# Shaping a helical minibinder against GemA

A tyrosine projects from a helix of the regulatory protein GemA from Moraxella, offering a binder both a broad aromatic ring and a hydroxyl group for hydrogen bonding. Small alanines lie beside it, and a lysine and an arginine form a positively charged patch farther along the surface.

The target sequence, which may be one domain of the protein, is: MVAKPKTKAQIERGKLIKLIHVAKRELALDDSTYREVLQNTVGKTSSKDCTMPELRKILDTLKSKGFTVTPKEPQPDVVNHNQPMLDKIGALLADGGYPWAYAKGMAKKMYNKEDLRFCNGDELRGIVAALAYNKKRKT

The starting design is a 68-residue minibinder: SEEQARKLLRMLLEMAAKTPPEDLAFVIRVHRSELAEMSKDSLLYRVFKVVYDQLKKYKAEDEARAAQ

Folding the sequences together gives this model.
Amino acid sequence: MVAKPKTKAQIERGKLIKLIHVAKRELALDDSTYREVLQNTVGKTSSKDCTMPELRKILDTLKSKGFTVTPKEPQPDVVNHNQPMLDKIGALLADGGYPWAYAKGMAKKMYNKEDLRFCNGDELRGIVAALAYNKKRKT
Amino acid sequence: SEEQARKLLRMLLEMAAKTPPEDLAFVIRVHRSELAEMSKDSLLYRVFKVVYDQLKKYKAEDEARAAQ
């Protein structure tokens, strides 16, 4: 039996829902707290009932509560030519106990780039080197 | 660019000077690993090489002190 192919929008929707579930797990939200976030953000109790704009709003809310996309979990579906360097940065951040926002701040400070996605490979290497010096502030 | 490379060099040398002796082996390994992946003709290679050599100097000084 041949199922009809999924549209681009259906594929993107599934990936967004998956990322929201990763965020729920990373923030250690129980089901009741998660449903409260959905209710307060978009007035719904299940992500399957949400539109794409609503799902993005939910993800933005979870990011504001401390969720950070990390290299320990699958990155968003966009393949980045600099992915090996981004993986190194993520490992250094995780080892040092720093959020991704720390690396974003370095990109802005060092290279005037608002996001690591805009850094080239040489710029990312500079960030890797800088992060190596900062990881050892654990007691 | 050359300006960015000089800025990075100054920053990394300042960080290297403040590096506690127990951290030197790790930061040396990071610099060596990155150098192995770079073209020796690049400005960034030259930056990393200068910092790497300075870190090794600090490490040797620390080892000499510990051998007393």
């Amino acid at each position: 039996m041949v199922a009809k192919p999924k549209t681009k929008a259906q594929i993107e929707r599934g990936k967004l829902i998956k990322l929201i579930h990763v965020a729920k797990r990373e923030l250690a939200l129980d089901d009741s707290t998660y449903r409260e976030v959905l209710q307060n953000t978009v007035g719904k109790t299940s992500s399957k009932d949400c539109t794409m704009p609503e799902l993005r709003k939910i993800l933005d809310t979870l990011k504001s509560k401390g969720f950070t996309v990390t290299p320990k979990e699958p990155q968003p579906d966009v393949v980045n030519h600099n992915q090996p360097m981004l993986d190194k940065i993520g490992a250094l951040l995780a080892d040092g106990g720093y959020p991704w926002a720390y690396a974003k701040g370095m990109a802005k400070k060092m290279y005037n780039k608002e996001d690591l996605r805009f850094c080239n490979g040489d710029e990312l290497r500079g960030i890797v080197a800088a992060l190596a010096y900062n990881k050892k502030r654990k007691t | 660019s050359e300006e960015q490379a000089r800025k990075l060099l100054r920053m990394l040398l300042e960080m290297a000077a403040k590096t506690p002796p127990e951290d030197l082996a790790f930061v040396i390994r990071v610099h060596r690993s990155e150098l192995a992946e770079m073209s020796k003709d690049s400005l960034l290679y030259r930056v990393f090489k200068v910092v790497y050599d300075q870190l090794k100097k600090y490490k040797a000084e620390d080892e000499a002190r510990a051998a007393q």

The tyrosine is Y133, and all three binder helices reach it, through M15, A16, V27, H31 and L55. The charged patch consists of the target's K88 and R125, which form salt bridges with the binder's E34 and E37. Every substitution is made in the binder, and every residue numbered above 68 belongs to the target.

Each variant is built from, and compared with, the best design so far, called the template. All structures and effects described here come from computation, and none has been measured in the laboratory.

## Variant 1: L12I

L12I is predicted to impair binding. In the template, L12 on helix 1 rests against the target's A129. Isoleucine contacts Y133 instead, while the binder's Q4 gains a contact with Y111. The two side chains are the same size, but isoleucine branches closer to the backbone, so it may be less able to reach the shallow surface over the alanine. The starting design remains the template.

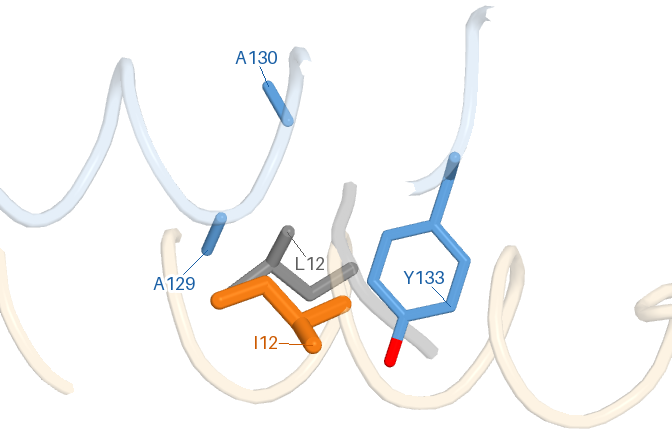
L12I near target residues A129, A130 and Y133, with the old side chain in gray, the new one in orange and the target's residues in blue. Each close-up shows one of several predicted models, with close polar atoms joined by dashes; the text goes by what most predictions agree on, which may be fewer bonds.

## Variant 2: A16W/P20T/F26M/E34I

With A16W/P20T/F26M/E34I, computed binding goes down sharply. No reliable complex emerges, so only the old contacts offer clues. Tryptophan may crowd Y133 where A16 fits, methionine removes the ring lying against L92, A132 and K135, and isoleucine cannot form the salt bridges of E34 with K88 and R125. Loop residue P20 only grazes R137. The share of each substitution is unknown, and none is kept.

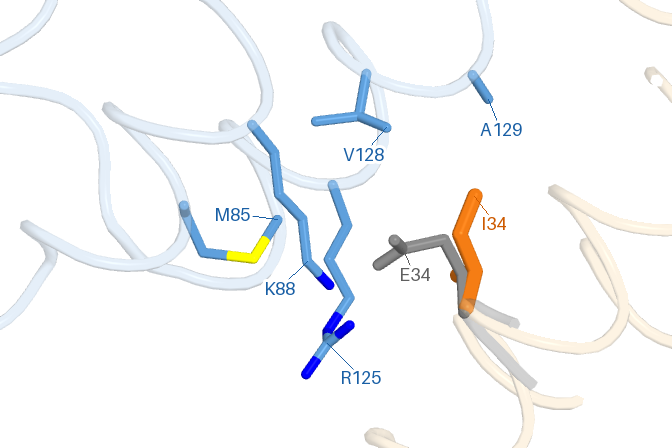
E34I overlaid on the template's pose, near target residues K88, R125 and V128.

## Variant 3: M11F/A17P/K40P/Q54R

M11F/A17P/K40P/Q54R is expected to be a much weaker binder, and its position on the target is uncertain. Of the original residues, only M11 makes a steady contact, with the target's M110, and a rigid ring may fit there less readily than a flexible chain. A17P could also distort helix 1, because proline lacks the amide hydrogen used in helical hydrogen bonds.

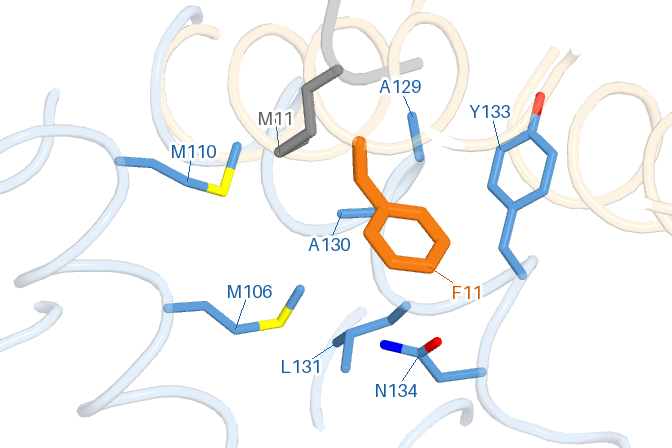
M11F overlaid on the template's pose, near target residues M106, M110 and A130.

## Variant 4: L55F

Predicted affinity decreases greatly with L55F. The leucine reaches from helix 3 to Y133, whereas the variant has no well-defined bound arrangement. A second aromatic ring might seem a natural partner for a tyrosine, but phenylalanine is larger and flatter than leucine and may not fit the available space.

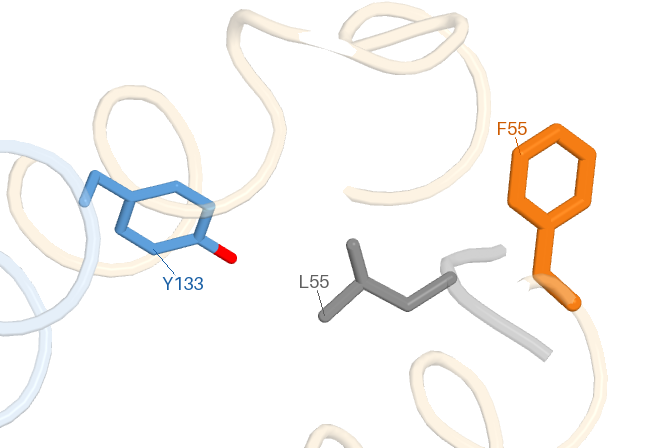
L55F overlaid on the template's pose beside the target's Y133.

## Variant 5: L12D/A16I/V27A/L44M

The combination L12D/A16I/V27A/L44M is predicted to be harmful. D12 touches Y133 and forms a hydrogen bond with it, but gives up the leucine's contact with A129. I16 stays against Y133, A27 keeps Y133 but loses A132, and M44 keeps D122 but loses R125. The binder's H31 gains a contact with A129. The new interactions probably fail to repay the lost packing and the cost of partly burying a carboxylate.

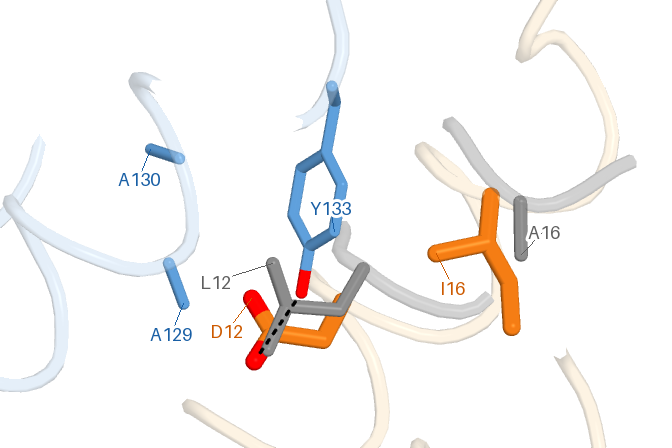
L12D and A16I near target residues A129, A130 and Y133.

## Variant 6: V30F

V30F is predicted to impair binding severely. V30 on helix 2 sits against the target's A132, and with phenylalanine the binder can no longer be placed with confidence. Valine facing alanine lets two helices approach closely, so a large ring plausibly holds them apart.

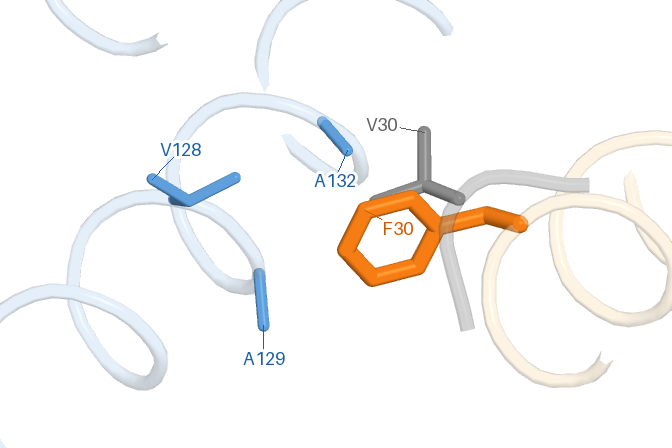
V30F near target residues V128, A129 and A132.

## Variant 7: T19I

Computed binding goes down steeply with T19I, leaving no dependable model of the complex. The binder's T19 lies in a loop and only brushes Y133, so its contacts do not explain the loss. Its hydroxyl, which isoleucine lacks, may help organize the turn between helices 1 and 2.

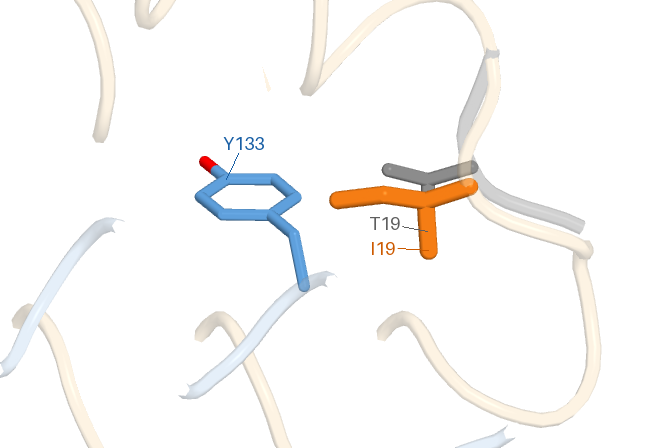
T19I overlaid on the template's pose beside the target's Y133.

## Variant 8: L55I

The L55I variant is expected to be a far weaker binder. It has no trustworthy bound structure, so the fate of the Y133 contact is unknown. Since both a larger side chain and an equally sized one fare badly here, hydrophobicity alone seems insufficient. Leucine's shape may matter, either at the interface or within the binder's own fold.

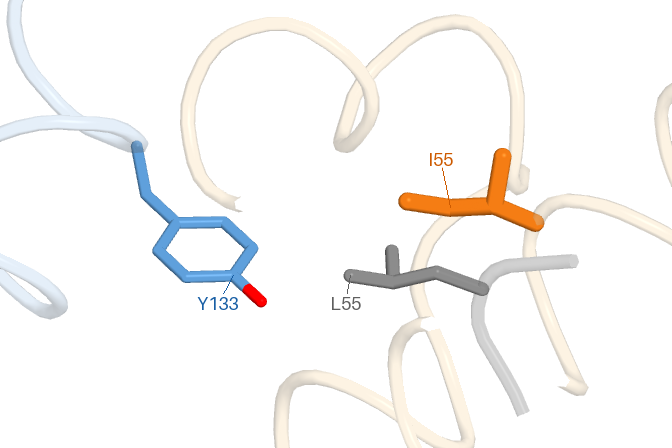
L55I overlaid on the template's pose beside the target's Y133.

## Variant 9: Q54E

Q54E is predicted to be very harmful, and the binding mode becomes uncertain. The substitution adds a negative charge to helix 3 with almost no change in shape. Q54 has no lasting contact with the target, so the interface offers no direct explanation.

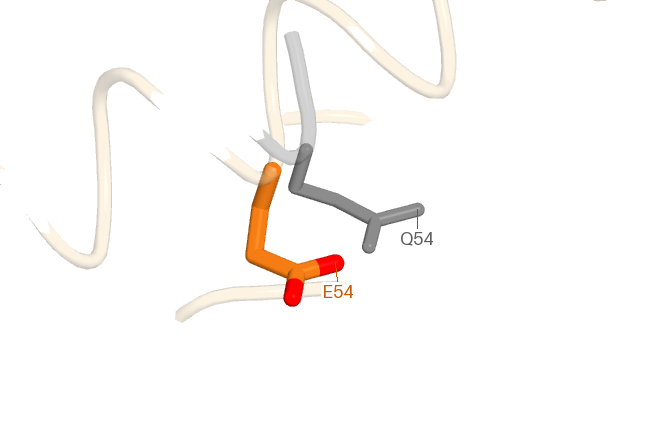
Q54E overlaid on the template's pose, with no target residue close enough to be drawn.

## Variant 10: A16Y/F26E/E34Y/V51I

Predicted affinity decreases markedly for A16Y/F26E/E34Y/V51I, which yields no convincing complex. A16Y adds bulk next to Y133, F26E puts a charge where a ring meets the nonpolar L92 and A132, and E34Y removes an acidic partner of K88 and R125. V51 has only a marginal contact with Y133. Any of these changes could contribute, and the starting design is still the template.

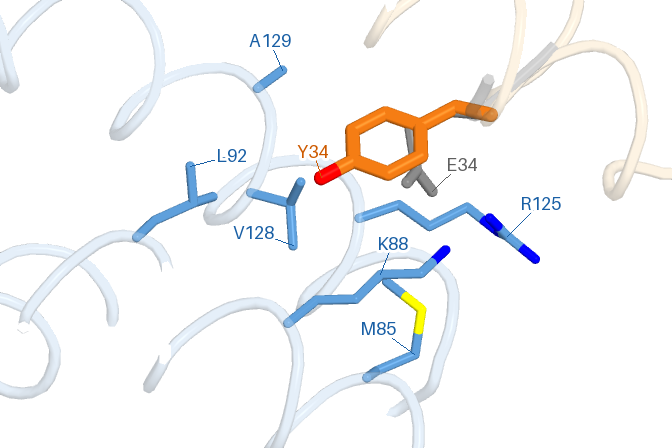
E34Y overlaid on the template's pose, near target residues K88, L92, R125 and V128.

## Variant 11: A25D

A25D is predicted to improve binding. Neither alanine nor aspartate at this position touches the target consistently, so contacts do not account for the gain. An acidic residue near the beginning of a helix can interact favorably with the helix dipole, and D25 may steady helix 2 in this way. This variant becomes the template.

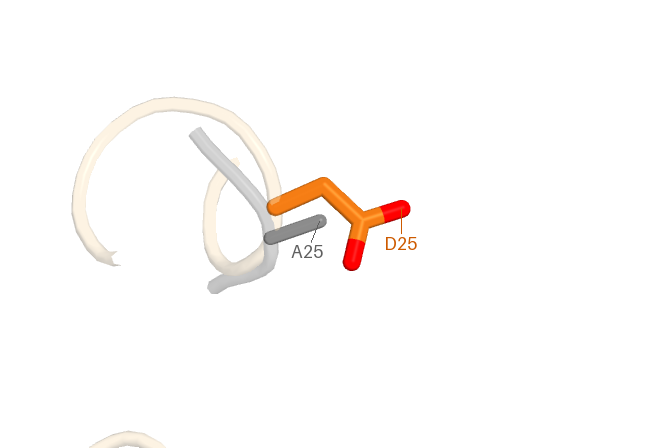
A25D, with no target residue close enough to be drawn.

## Variant 12: E34K

E34K makes computed binding go down drastically. In the template, E34 forms salt bridges with K88 and R125 and lies against V128, while the variant cannot be reliably positioned. Reversing the charge probably turns attraction into repulsion. The result agrees with variants 2 and 10, which also remove this carboxylate, and here the position is tested alone.

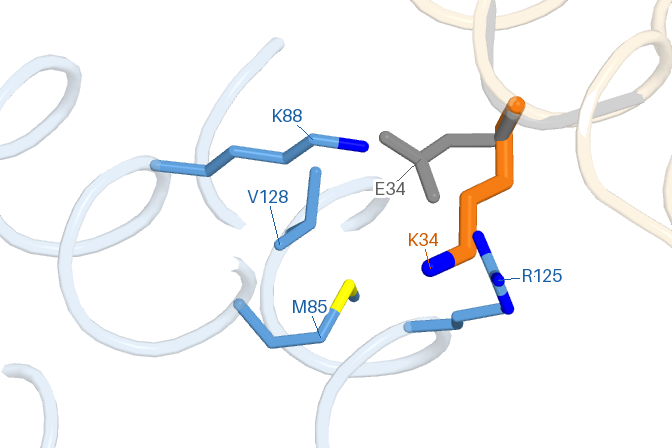
E34K overlaid on the template's pose, near target residues M85, K88, R125 and V128.

## Variant 13: L12V/M15R/T19L/F26D

L12V/M15R/T19L/F26D is predicted to impair binding greatly, and no clear bound arrangement remains. Valine shortens the side chain that reaches A129 and Y133, arginine replaces a methionine lying on A130 and Y133, and leucine removes the hydroxyl of T19. Aspartate takes the place of the ring that covers L92. The changes at 12, 19 and 26 resemble those in earlier losses, but their effects cannot be separated.

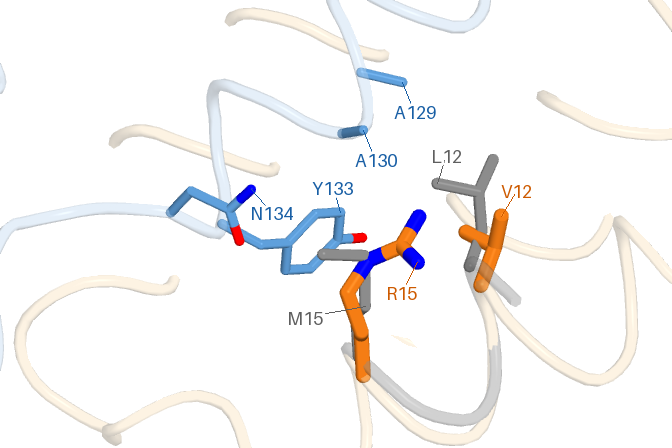
M15R and L12V overlaid on the template's pose, near target residues A129, A130, Y133 and N134.

## Variant 14: M11P/M15P/F26H/H31F

A much weaker binder is expected from M11P/M15P/F26H/H31F, whose contacts cannot be assigned. Prolines one turn apart are likely to disrupt helix 1, and they remove the methionines that meet M110, A130 and Y133. F26H makes the ring beside L92 more polar, and H31F removes a hydrogen-bonding partner of Y133. The loss belongs to the whole set.

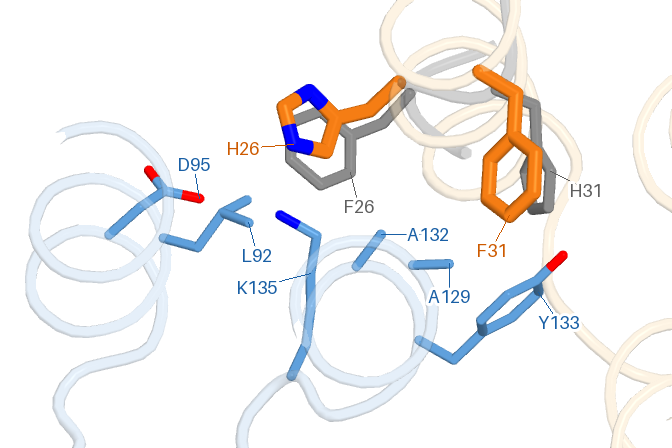
F26H and H31F overlaid on the template's pose, near target residues L92, A129, A132 and Y133.

## Variant 15: V27F

V27F is predicted to be highly harmful. The compact V27 fits against both A132 and Y133, whereas the variant has no credible placement on the target. As with V30F one helical turn away, the likely difficulty is too much bulk in a closely packed space.

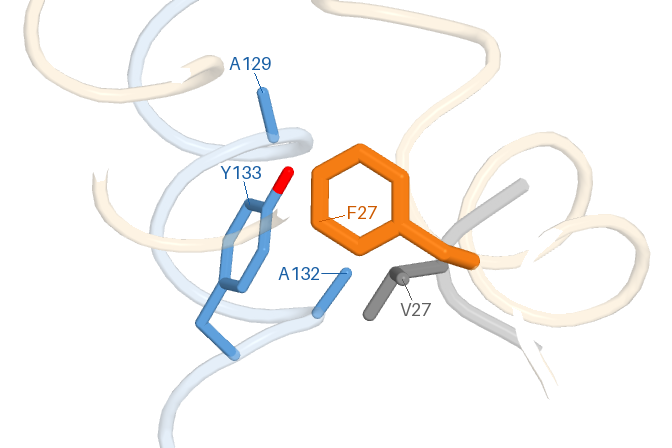
V27F overlaid on the template's pose, near target residues A129, A132 and Y133.

## Variant 16: M15R/H31F/S33R/A36K

With M15R/H31F/S33R/A36K, computed binding goes up. R15 gives up the methionine's contact with A130 but stays against Y133 and adds a hydrogen bond to N134. Arginine seems suited to this spot because it combines a nonpolar stem with a polar tip. F31 loses the histidine's hydrogen bond to Y133, yet keeps its packing there and extends it to A129.

R33 makes a new contact with K88, although this brings two positive charges together, and K36, like the alanine before it, has no steady partner on the target. Elsewhere, L12 gains a backbone hydrogen bond to Y133, E34 adds packing against K88 and R125, and L55 loses its contact with Y133.

No single substitution can take the credit. M15R and H31F also occur in variants 13 and 14, respectively, which shows that a poor result for a group need not apply to each member. All four substitutions join A25D in the template.

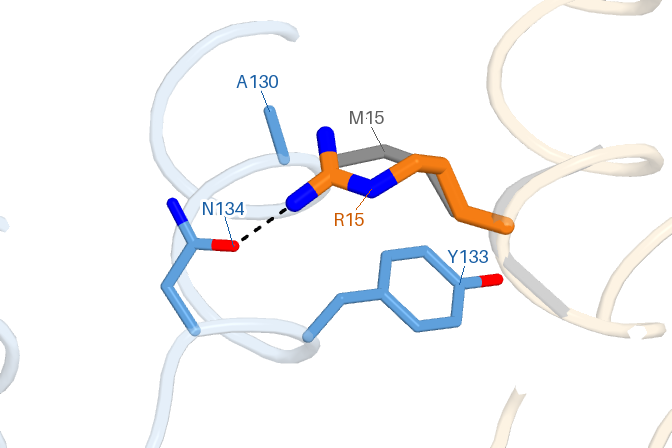
M15R near target residues A130, Y133 and N134.

## Variant 17: L12Y/E22Y/V30I/F48V

Predicted affinity decreases sharply with L12Y/E22Y/V30I/F48V, and the complex is no longer well defined. Tyrosine may overfill the space that L12 occupies by A129 and Y133, while valine is probably too short to replace F48 against R125 and A129. V30I adds bulk at A132, and E22 only skims R137. The template is unchanged.

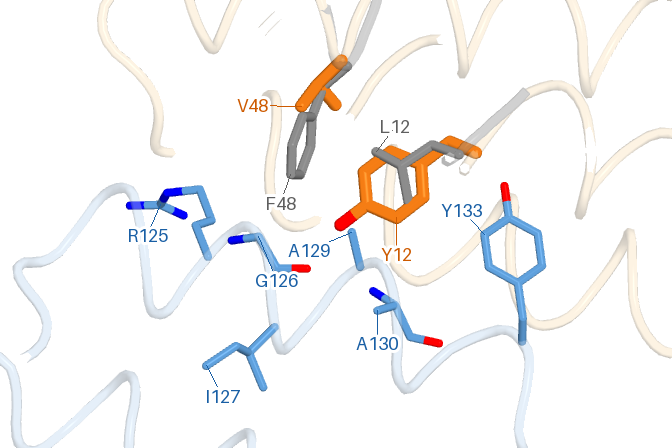
L12Y and F48V overlaid on the template's pose, near target residues R125, G126, A129 and Y133.

## Variant 18: R15I

R15I is expected to give a far weaker binder, with no reliable bound structure. Isoleucine cannot make the arginine's hydrogen bond to N134, but the earlier templates also lack that bond and still form a defined complex with methionine. Shape is therefore a likely factor: methionine and arginine are long and flexible enough to lie along Y133, whereas isoleucine is short and branched.

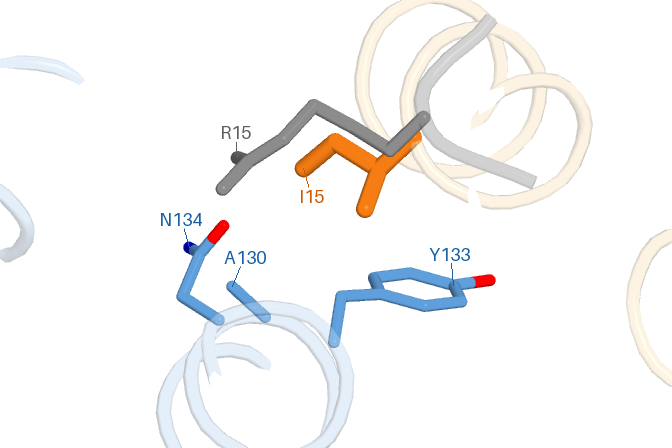
R15I near target residues A130, Y133 and N134.

## The final design: M15R/A25D/H31F/S33R/A36K

The best design is variant 16, which is expected to be a much stronger binder than the starting design and has a confidently modelled interface.

Its sequence is: SEEQARKLLRMLLERAAKTPPEDLDFVIRVFRRELKEMSKDSLLYRVFKVVYDQLKKYKAEDEARAAQ

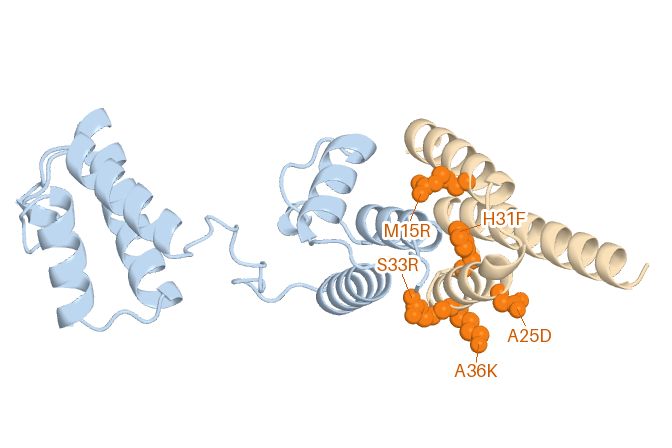
The final complex, with the target in pale blue, the binder in pale orange and the side chains that differ from the start as orange spheres.

## What GemA asks of a binder

The predictions favor close nonpolar packing around the target's Y133, A129 and A132. In the binder, this means leucine at 12, a small residue at 16, compact valines at 27 and 30, and a ring at 31. Position 15 suits a long, flexible side chain, with arginine also reaching N134. Around this center, the binder's L8 meets G126, M11 meets M110, F26 covers L92, and M38, L44 and F48 lie against R125.

At the target's K88 and R125, the predictions favor acidic partners, supplied by E34 and E37, although only position 34 is tested directly. They also favor aspartate at 25 and the retention of T19, Q54 and L55, even though these have little or no contact with the target in the final model.

The changes to avoid, according to the computed results, are large rings at 27, 30 or 55, isoleucine at 12, 15, 19 or 55, and a positive charge at 34. Prolines in helix 1 and polar replacements for F26 also look unfavorable, though that evidence comes only from combined substitutions.